# Fitting a nanobody to a Bacteroidota nucleotidyltransferase

The site on this Bacteroidota nucleotidyltransferase poses a mixed chemical problem. Its helices present leucine, methionine and aromatic side chains, while a neighbouring strand and loop add charges and backbone polar groups. A binder has to cover the oily surface without stranding the polar groups beside it. Every structure and binding outcome described here is computed, not measured.

Target sequence: MELVERNRDQLIELCVNHKVGQLYIFGSALTNQFNESSDMDFLVQFGRIDLLEYFDNYMDFKEQLETLFGRSVDLIENQAIKNPIFRRVIDREKQLIYERKSA

Starting nanobody (VHH): QVQLVESGGGLVQAGGSLRLSCAASERSISDYVVGWFRQAPGKEREFVAAISWDGDSTDYADSVKGRFTISRDNNKNTISLQMNSLKPEDTAVYYCAAIRMGGDYDPGDPSLHWGQGTQVTVSS

Here is the predicted structure of the unmutated complex.
């Protein structure tokens, strides 16, 4: 979480520019097992994105998160988690780091 | 983990046609948004076409609109790209990519997958 707080302003800008509705962090980044070689796991809920833009938006957001945090990122869509065991674990562990405000 | 294998590339004369196929294994392709990308030597990879996971929506780059058609075949677990009226500037390695939008999450299985690519060469 300190790594997120140090980069908060840039993270917000990336989320705004990539149509993010909510962004969560989970997995090892929230544990004392997190180290220099650890990936970061993000759970994302995008807002409305046209299909034409979807891949470029997804890939650019993932790449810019990797640049911002200096490590590999797995960017997981919220609806892709249907297994109830994993859903329950992730929902318990996840921490909200960005939420888009309604205008 | 899903694995993606492209096929159907080759050498064709300008004005000709090719049909590319992206075959998925280990998981249903219907759990993914699938796109085709291409990269010519010395250029950045560019978007070509995409199809939504339910198959109801498609989109194309302006440079290929009207000439290329993306389609889904659930029986073969494949996504195809029909390429007509090919031009020398279509010469590139073509890749399929998939982003998981459904199915079960599997720790250690990234959401984004790429195929190895298939070469398309359009001679003048």

Residues are numbered sequentially along each chain, not by an antibody scheme. All mutations are in the nanobody. Each variant is made from, and compared with, the current lead, which is initially the starting design.

## CDR2 and the flanks of CDR3

With p.Asp59Glu in CDR2, predicted binding is essentially unchanged. Asp59 packs against target Leu51 and Leu52 and hydrogen-bonds to the Leu52 backbone. The longer glutamate keeps the packing but loses the bond, which suggests that this bond contributes little. The lead retains aspartate.

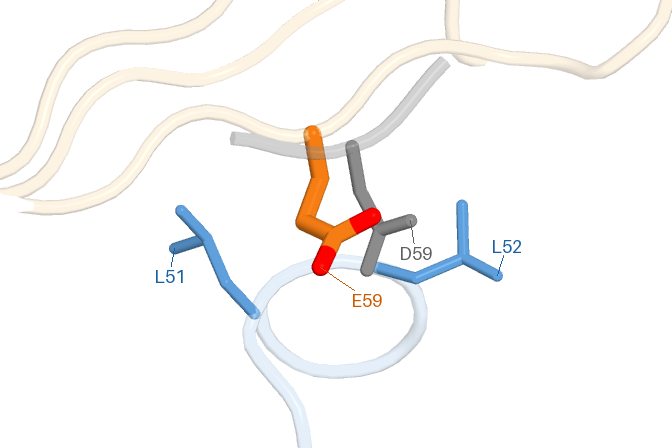
The p.Asp59Glu mutation beside target Leu51 and Leu52, with the old side chain gray, the new one orange and target residues blue. These views use one predicted model apiece and draw its polar contacts as dashes; a bond that most other predictions lack is treated as absent in the text.

The CDR3 mutation p.Ser111Trp sends computed binding sharply down. The backbone of Ser111 hydrogen-bonds to Asp74 on the target strand, whereas the variant cannot be placed reliably. An indole may be too bulky where the two chains approach so closely.

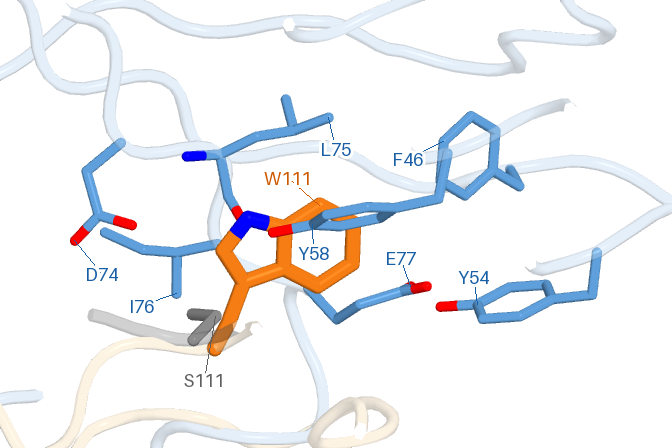
The p.Ser111Trp variant laid onto the earlier design's pose, near target Tyr58, Asp74, Leu75 and Ile76.

For p.Ile99Gly, also in CDR3, the predicted effect is strongly negative. Ile99 lies against the helical aromatics Tyr54, Phe55 and Tyr58 of the target. Glycine yields no dependable complex, plausibly because it removes the side chain that fits these rings and loosens the loop.

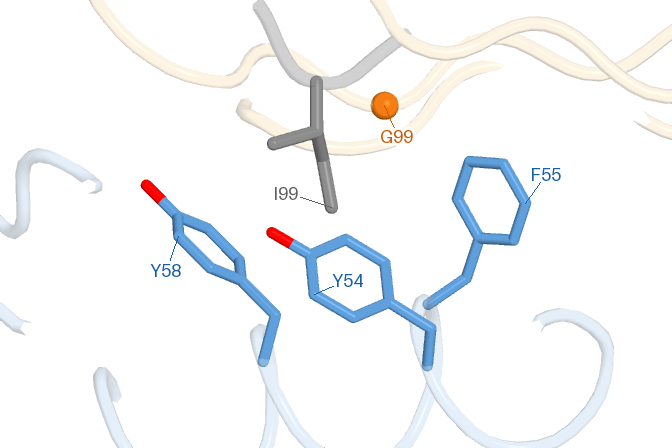
Position 99 in p.Ile99Gly, with target Tyr54, Phe55 and Tyr58.

## CDR3 and the patch around target Phe86

The mutation p.Tyr105Phe is predicted to be harmful. Tyr105 sits among target Ile76, Ile81, Phe86 and Ile90, and removing just its hydroxyl leaves the binding mode uncertain. These hydrophobic contacts do not readily explain the loss.

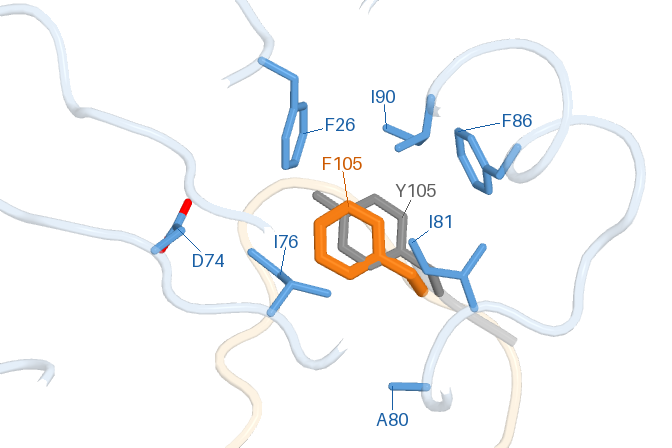
The p.Tyr105Phe mutation amid target Ile76, Ile81, Phe86 and Ile90.

At the same position, p.Tyr105Trp is predicted to be harmless, though it brings no gain and is not adopted. Tryptophan keeps target Ile76, Ile81 and Ile90 and trades Phe86 for Phe26, while nanobody Leu112 shifts from target Tyr58 to Met59. The patch may prefer a ring with more reach than phenylalanine, or one bearing a polar group.

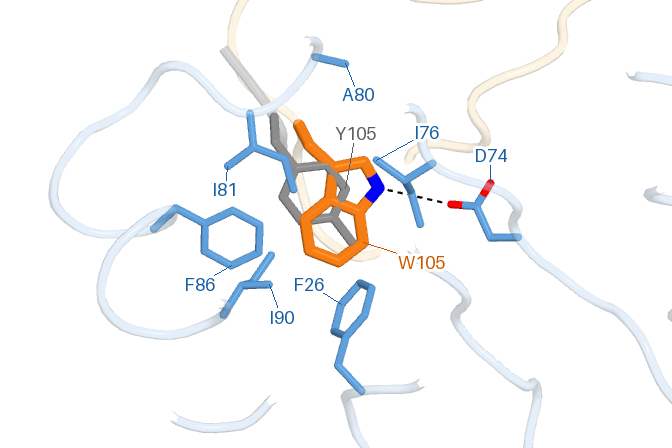
The p.Tyr105Trp mutation with target Phe26, Ile76, Ile81, Phe86 and Ile90.

Under p.Pro107Ile, predicted binding is reduced. Isoleucine contacts target Phe86 just as proline does, and nanobody Leu112 even gains target Met59, so lost contacts are not the explanation. Proline may matter because its ring restrains the CDR3 backbone.

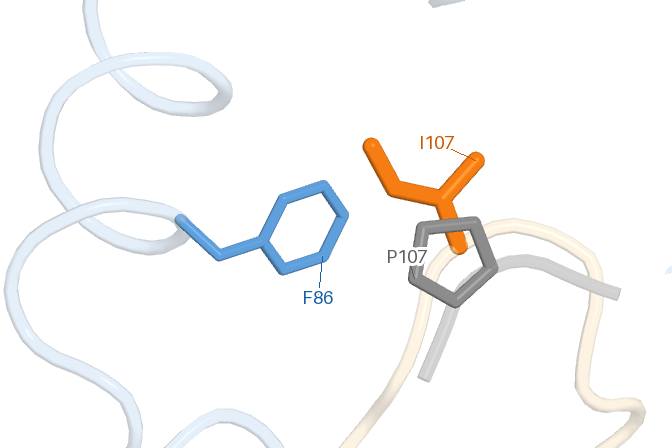
The p.Pro107Ile mutation next to target Phe86.

The variant combining p.Ser57Leu in CDR2 with p.Pro107Trp ranks far lower. In the lead, Ser57 only grazes target Leu51 and Pro107 rests on target Phe86; the variant has no trustworthy pose. Losing proline could again be costly, but the two mutations cannot be separated.

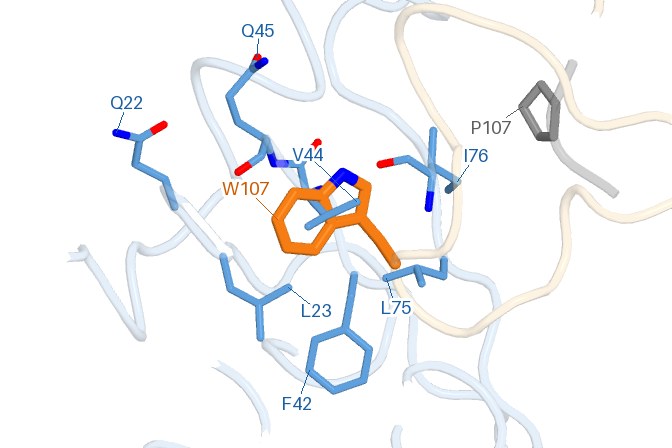
The p.Pro107Trp mutation, with the variant laid onto the earlier design's pose near target Phe42, Val44, Leu75 and Ile76.

## Small residues along CDR2 and CDR3

Pairing p.Ser52Val in CDR2 with p.Gly103Arg in CDR3 has a large negative predicted effect. Ser52 brushes target Leu51, and Gly103 lies at the fringe of target Ala80 and Lys82. With both replaced, no reliable arrangement emerges, and this variant alone cannot apportion the blame.

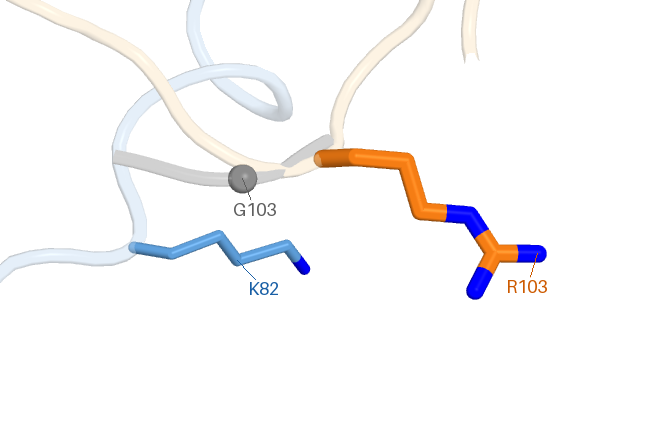
The p.Gly103Arg mutation of the paired variant, beside target Lys82.

With p.Gly103Arg alone, computed binding also falls steeply and the pose stays unresolved. This mutation is therefore sufficient for a large loss, leaving the effect of Val52 unknown. Arginine brings positive charge toward target Lys82 and may also prevent a turn that glycine allows.

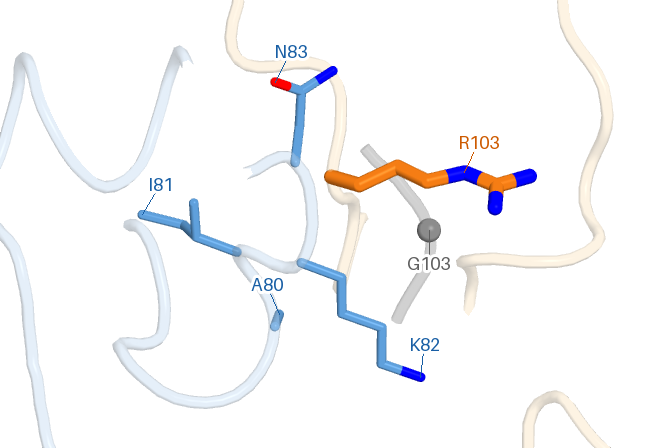
The p.Gly103Arg mutation alongside target Ala80, Ile81, Lys82 and Asn83.

Together, the CDR2 mutations p.Ala50Phe and p.Ser57Thr are predicted to be very harmful. Ala50 tucks against target Leu51 and Phe55, with Ser57 at the edge of Leu51. The variant cannot be docked with confidence. Crowding by the new ring is a plausible cause, although it is not isolated here.

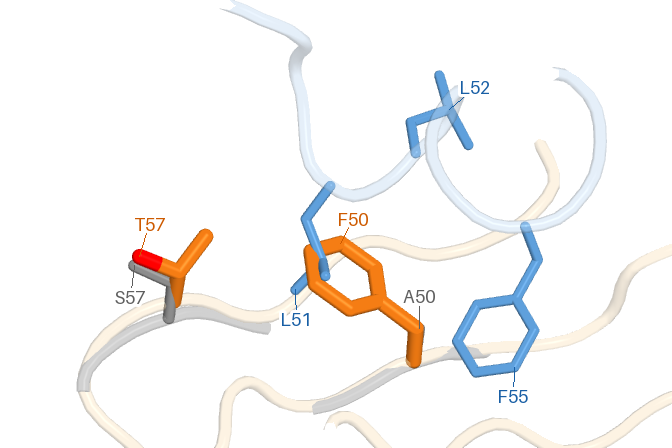
The p.Ala50Phe and p.Ser57Thr variant laid onto the earlier design's pose, with target Leu51, Leu52 and Phe55.

On its own, p.Ala50Tyr ranks much lower. The contacts of alanine with target Leu51 and Phe55 give way to an uncertain pose, supporting the inference that this space cannot hold an aromatic ring.

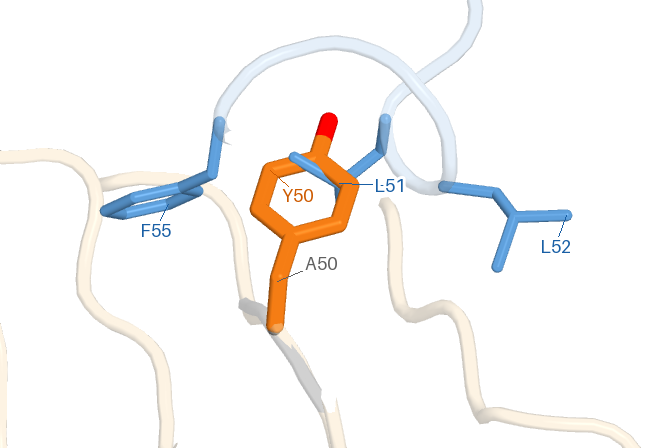
The p.Ala50Tyr variant laid onto the earlier design's pose, facing target Leu51, Leu52 and Phe55.

Computed binding goes down with p.Ser111Glu. The backbone bond to target Asp74 can no longer be assigned, because the complex is poorly defined. Glutamate may repel that aspartate, and since tryptophan is also unfavorable, the position seems to need a small side chain.

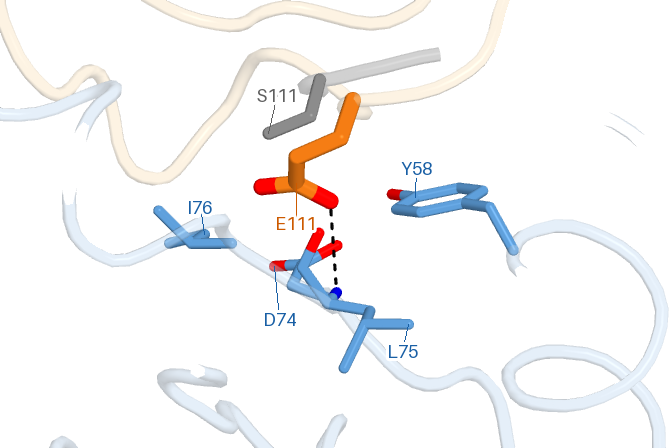
The p.Ser111Glu mutation near target Tyr58, Asp74, Leu75 and Ile76.

For p.Gly102Tyr with p.Asp104Phe, both in CDR3, predicted binding is reduced. Gly102 skims target Gln79, Ala80 and Lys82, and Asp104 skims Lys82 and Asn83. The variant has no well-supported placement. Aromatic rings may suit this polar rim poorly, but either mutation could be responsible.

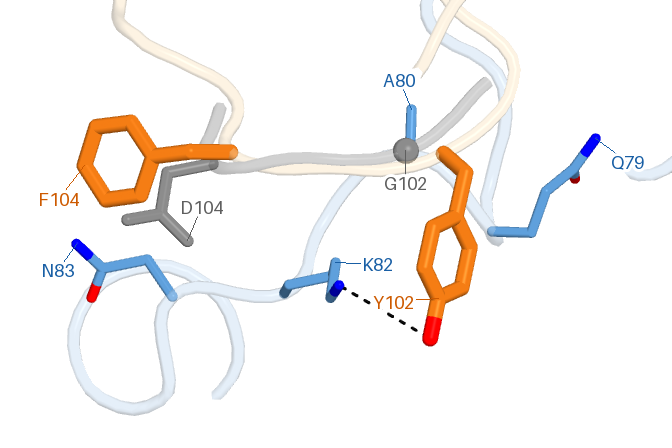
The p.Gly102Tyr and p.Asp104Phe mutations by target Gln79, Ala80, Lys82 and Asn83.

## The helical face and the adjoining patch

The CDR2 mutation p.Ala50Val is predicted to be helpful, and this variant becomes the current lead. Valine keeps target Leu51 and Phe55, and nanobody Ser52 now packs on Leu51 as well. Nanobody Asp59 gives up its Leu51 contact and its bond to the Leu52 backbone. A small branched side chain probably fills space that alanine leaves empty and that a ring overfills.

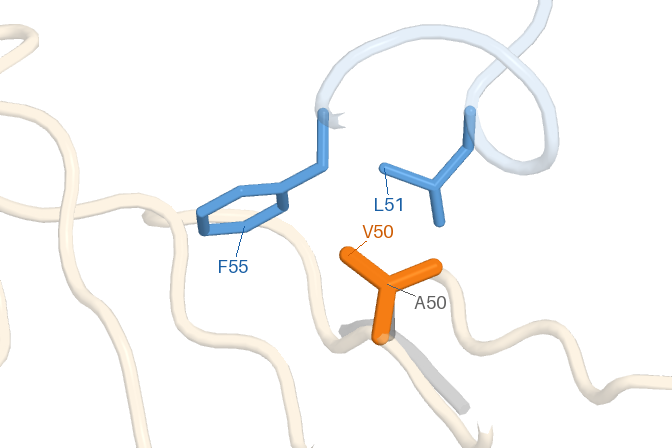
The p.Ala50Val mutation against target Leu51 and Phe55.

On this background, p.Ile99Leu sharply reduces predicted binding. The packing of isoleucine on target Tyr54, Phe55 and Tyr58 is replaced by an unreliable pose. Because leucine is an isomer of isoleucine, shape appears to matter here as well as hydrophobic bulk.

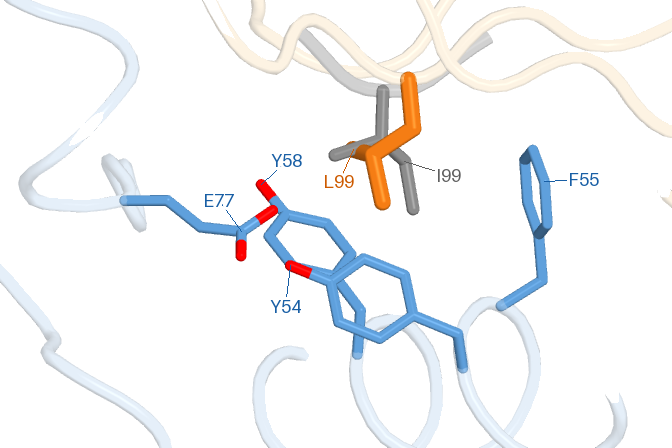
The p.Ile99Leu mutation with target Tyr54, Phe55, Tyr58 and Glu77.

Retested with Val50 present, p.Tyr105Phe ranks lower. This time the pose is defined: phenylalanine retains target Ile76, Ile81 and Phe86 but loses Ile90. Tyrosine and tryptophan both contact Ile90, so reaching it may be what distinguishes them from phenylalanine.

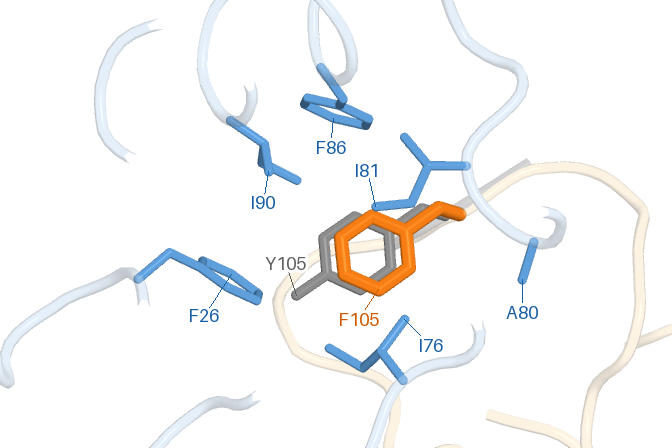
The p.Tyr105Phe mutation among target Ile76, Ile81, Phe86 and Ile90.

## The polar rim and the aromatic core

With p.Met101Thr in CDR3, computed binding goes up, and the mutation joins Val50 in the lead. Methionine packs on target Tyr54 and Glu77. Threonine instead hydrogen-bonds to Tyr54 and, through its backbone, to target Gln79. The backbone of nanobody Gly102 gains a bond to target Lys82, and nanobody Asp104 bonds to the backbones of target Lys82 and Asn83. The shorter, polar residue apparently lets the loop settle against this rim.

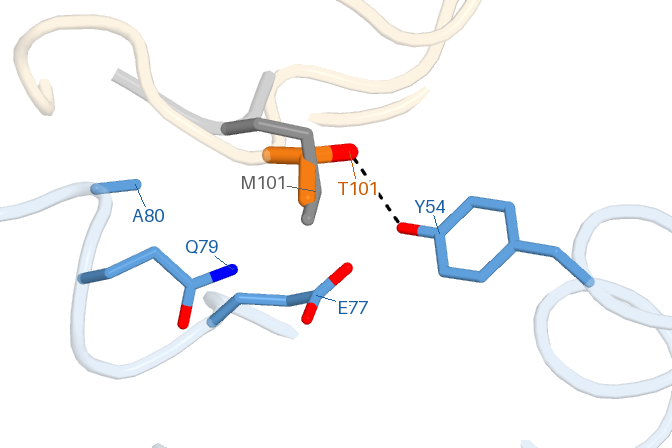
The p.Met101Thr mutation beside target Tyr54, Glu77, Gln79 and Ala80.

The combination of p.Ser57Thr and p.Asp104Gly has a positive predicted effect, and both are carried forward. Thr57 packs on target Leu51, which serine only grazes. Gly104 gives up the packing and bonds of aspartate at target Lys82 and Asn83 for a backbone-to-backbone bond with Ala80. Nanobody Tyr105 gains packing on Ala80, while Gly102 loses its Lys82 bond. An added methyl and a more flexible turn could each help, and neither can be credited alone.

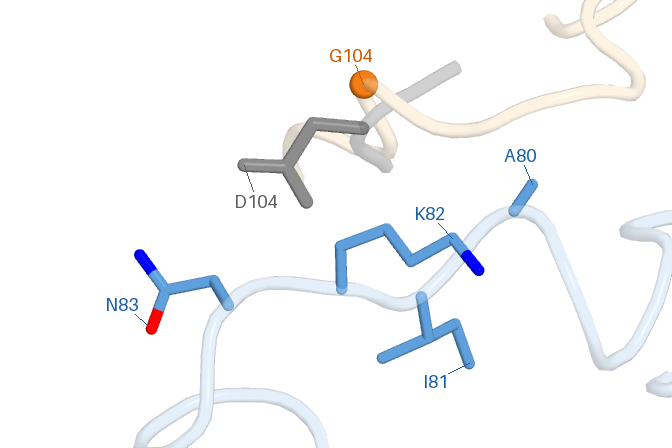
The p.Asp104Gly mutation along target Ala80, Ile81, Lys82 and Asn83.

When p.Val33Met in CDR1 accompanies p.Ile99Val, predicted binding drops steeply, so the lead keeps neither. Val33 and Ile99 share target Tyr54 and Phe55, and Ile99 also reaches Tyr58. The variant gives no credible pose. Lengthening one side chain while shortening the other may spoil their joint fit, though their separate effects are unknown.

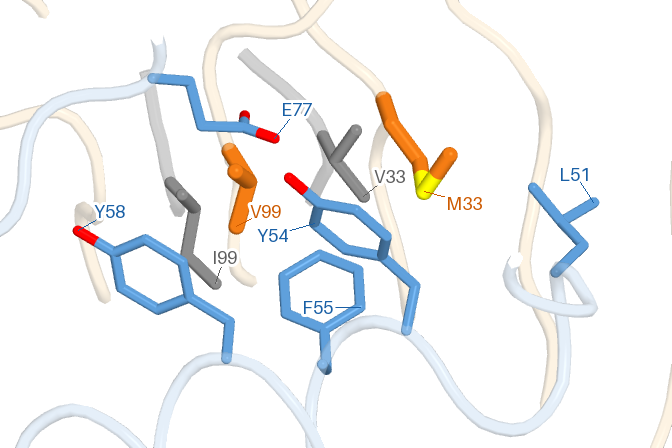
The p.Ile99Val and p.Val33Met mutations near target Leu51, Tyr54, Phe55 and Tyr58.

## The resulting interface

The best design carries p.Ala50Val, p.Ser57Thr, p.Met101Thr and p.Asp104Gly. It ranks far higher than the starting nanobody in predicted binding, and its interface is modelled with confidence.

Final sequence: QVQLVESGGGLVQAGGSLRLSCAASERSISDYVVGWFRQAPGKEREFVAVISWDGDTTDYADSVKGRFTISRDNNKNTISLQMNSLKPEDTAVYYCAAIRTGGGYDPGDPSLHWGQGTQVTVSS

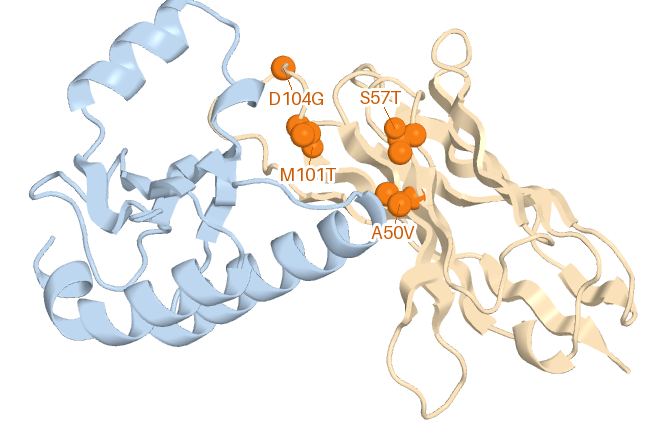
The whole final complex, with the target pale blue, the nanobody pale orange and side chains that differ from the start as orange spheres.

## What the target asks of a binder

On the helical face, the predictions favor closely fitted hydrophobic side chains. Nanobody Val33, Val50 and Ile99 surround target Phe55, supported by Phe37 and Ala97, while framework Phe47 covers target Leu52 and Trp114 covers target Met59. Position 50 does best with a small branched residue, and position 99 with isoleucine. Ser52 and Thr57 line target Leu51, and position 59 accepts either acidic residue.

At the patch around target Phe86, the predictions favor tyrosine or tryptophan at 105, reaching target Ile90, with proline at 107. Along the polar rim and strand, they favor small residues that bring the backbone close. Thr101 bonds to target Tyr54 and Gln79, Gly104 and Tyr105 to target Ala80, and Ser111 to target Asp74 and the Leu75 backbone.

The changes to avoid, on these predictions, are an aromatic ring at 50, glycine or leucine at 99, arginine at 103, phenylalanine at 105, loss of proline at 107, and a bulky or acidic residue at 111. Aromatics at 102 and 104 are also disfavored, although only as a pair.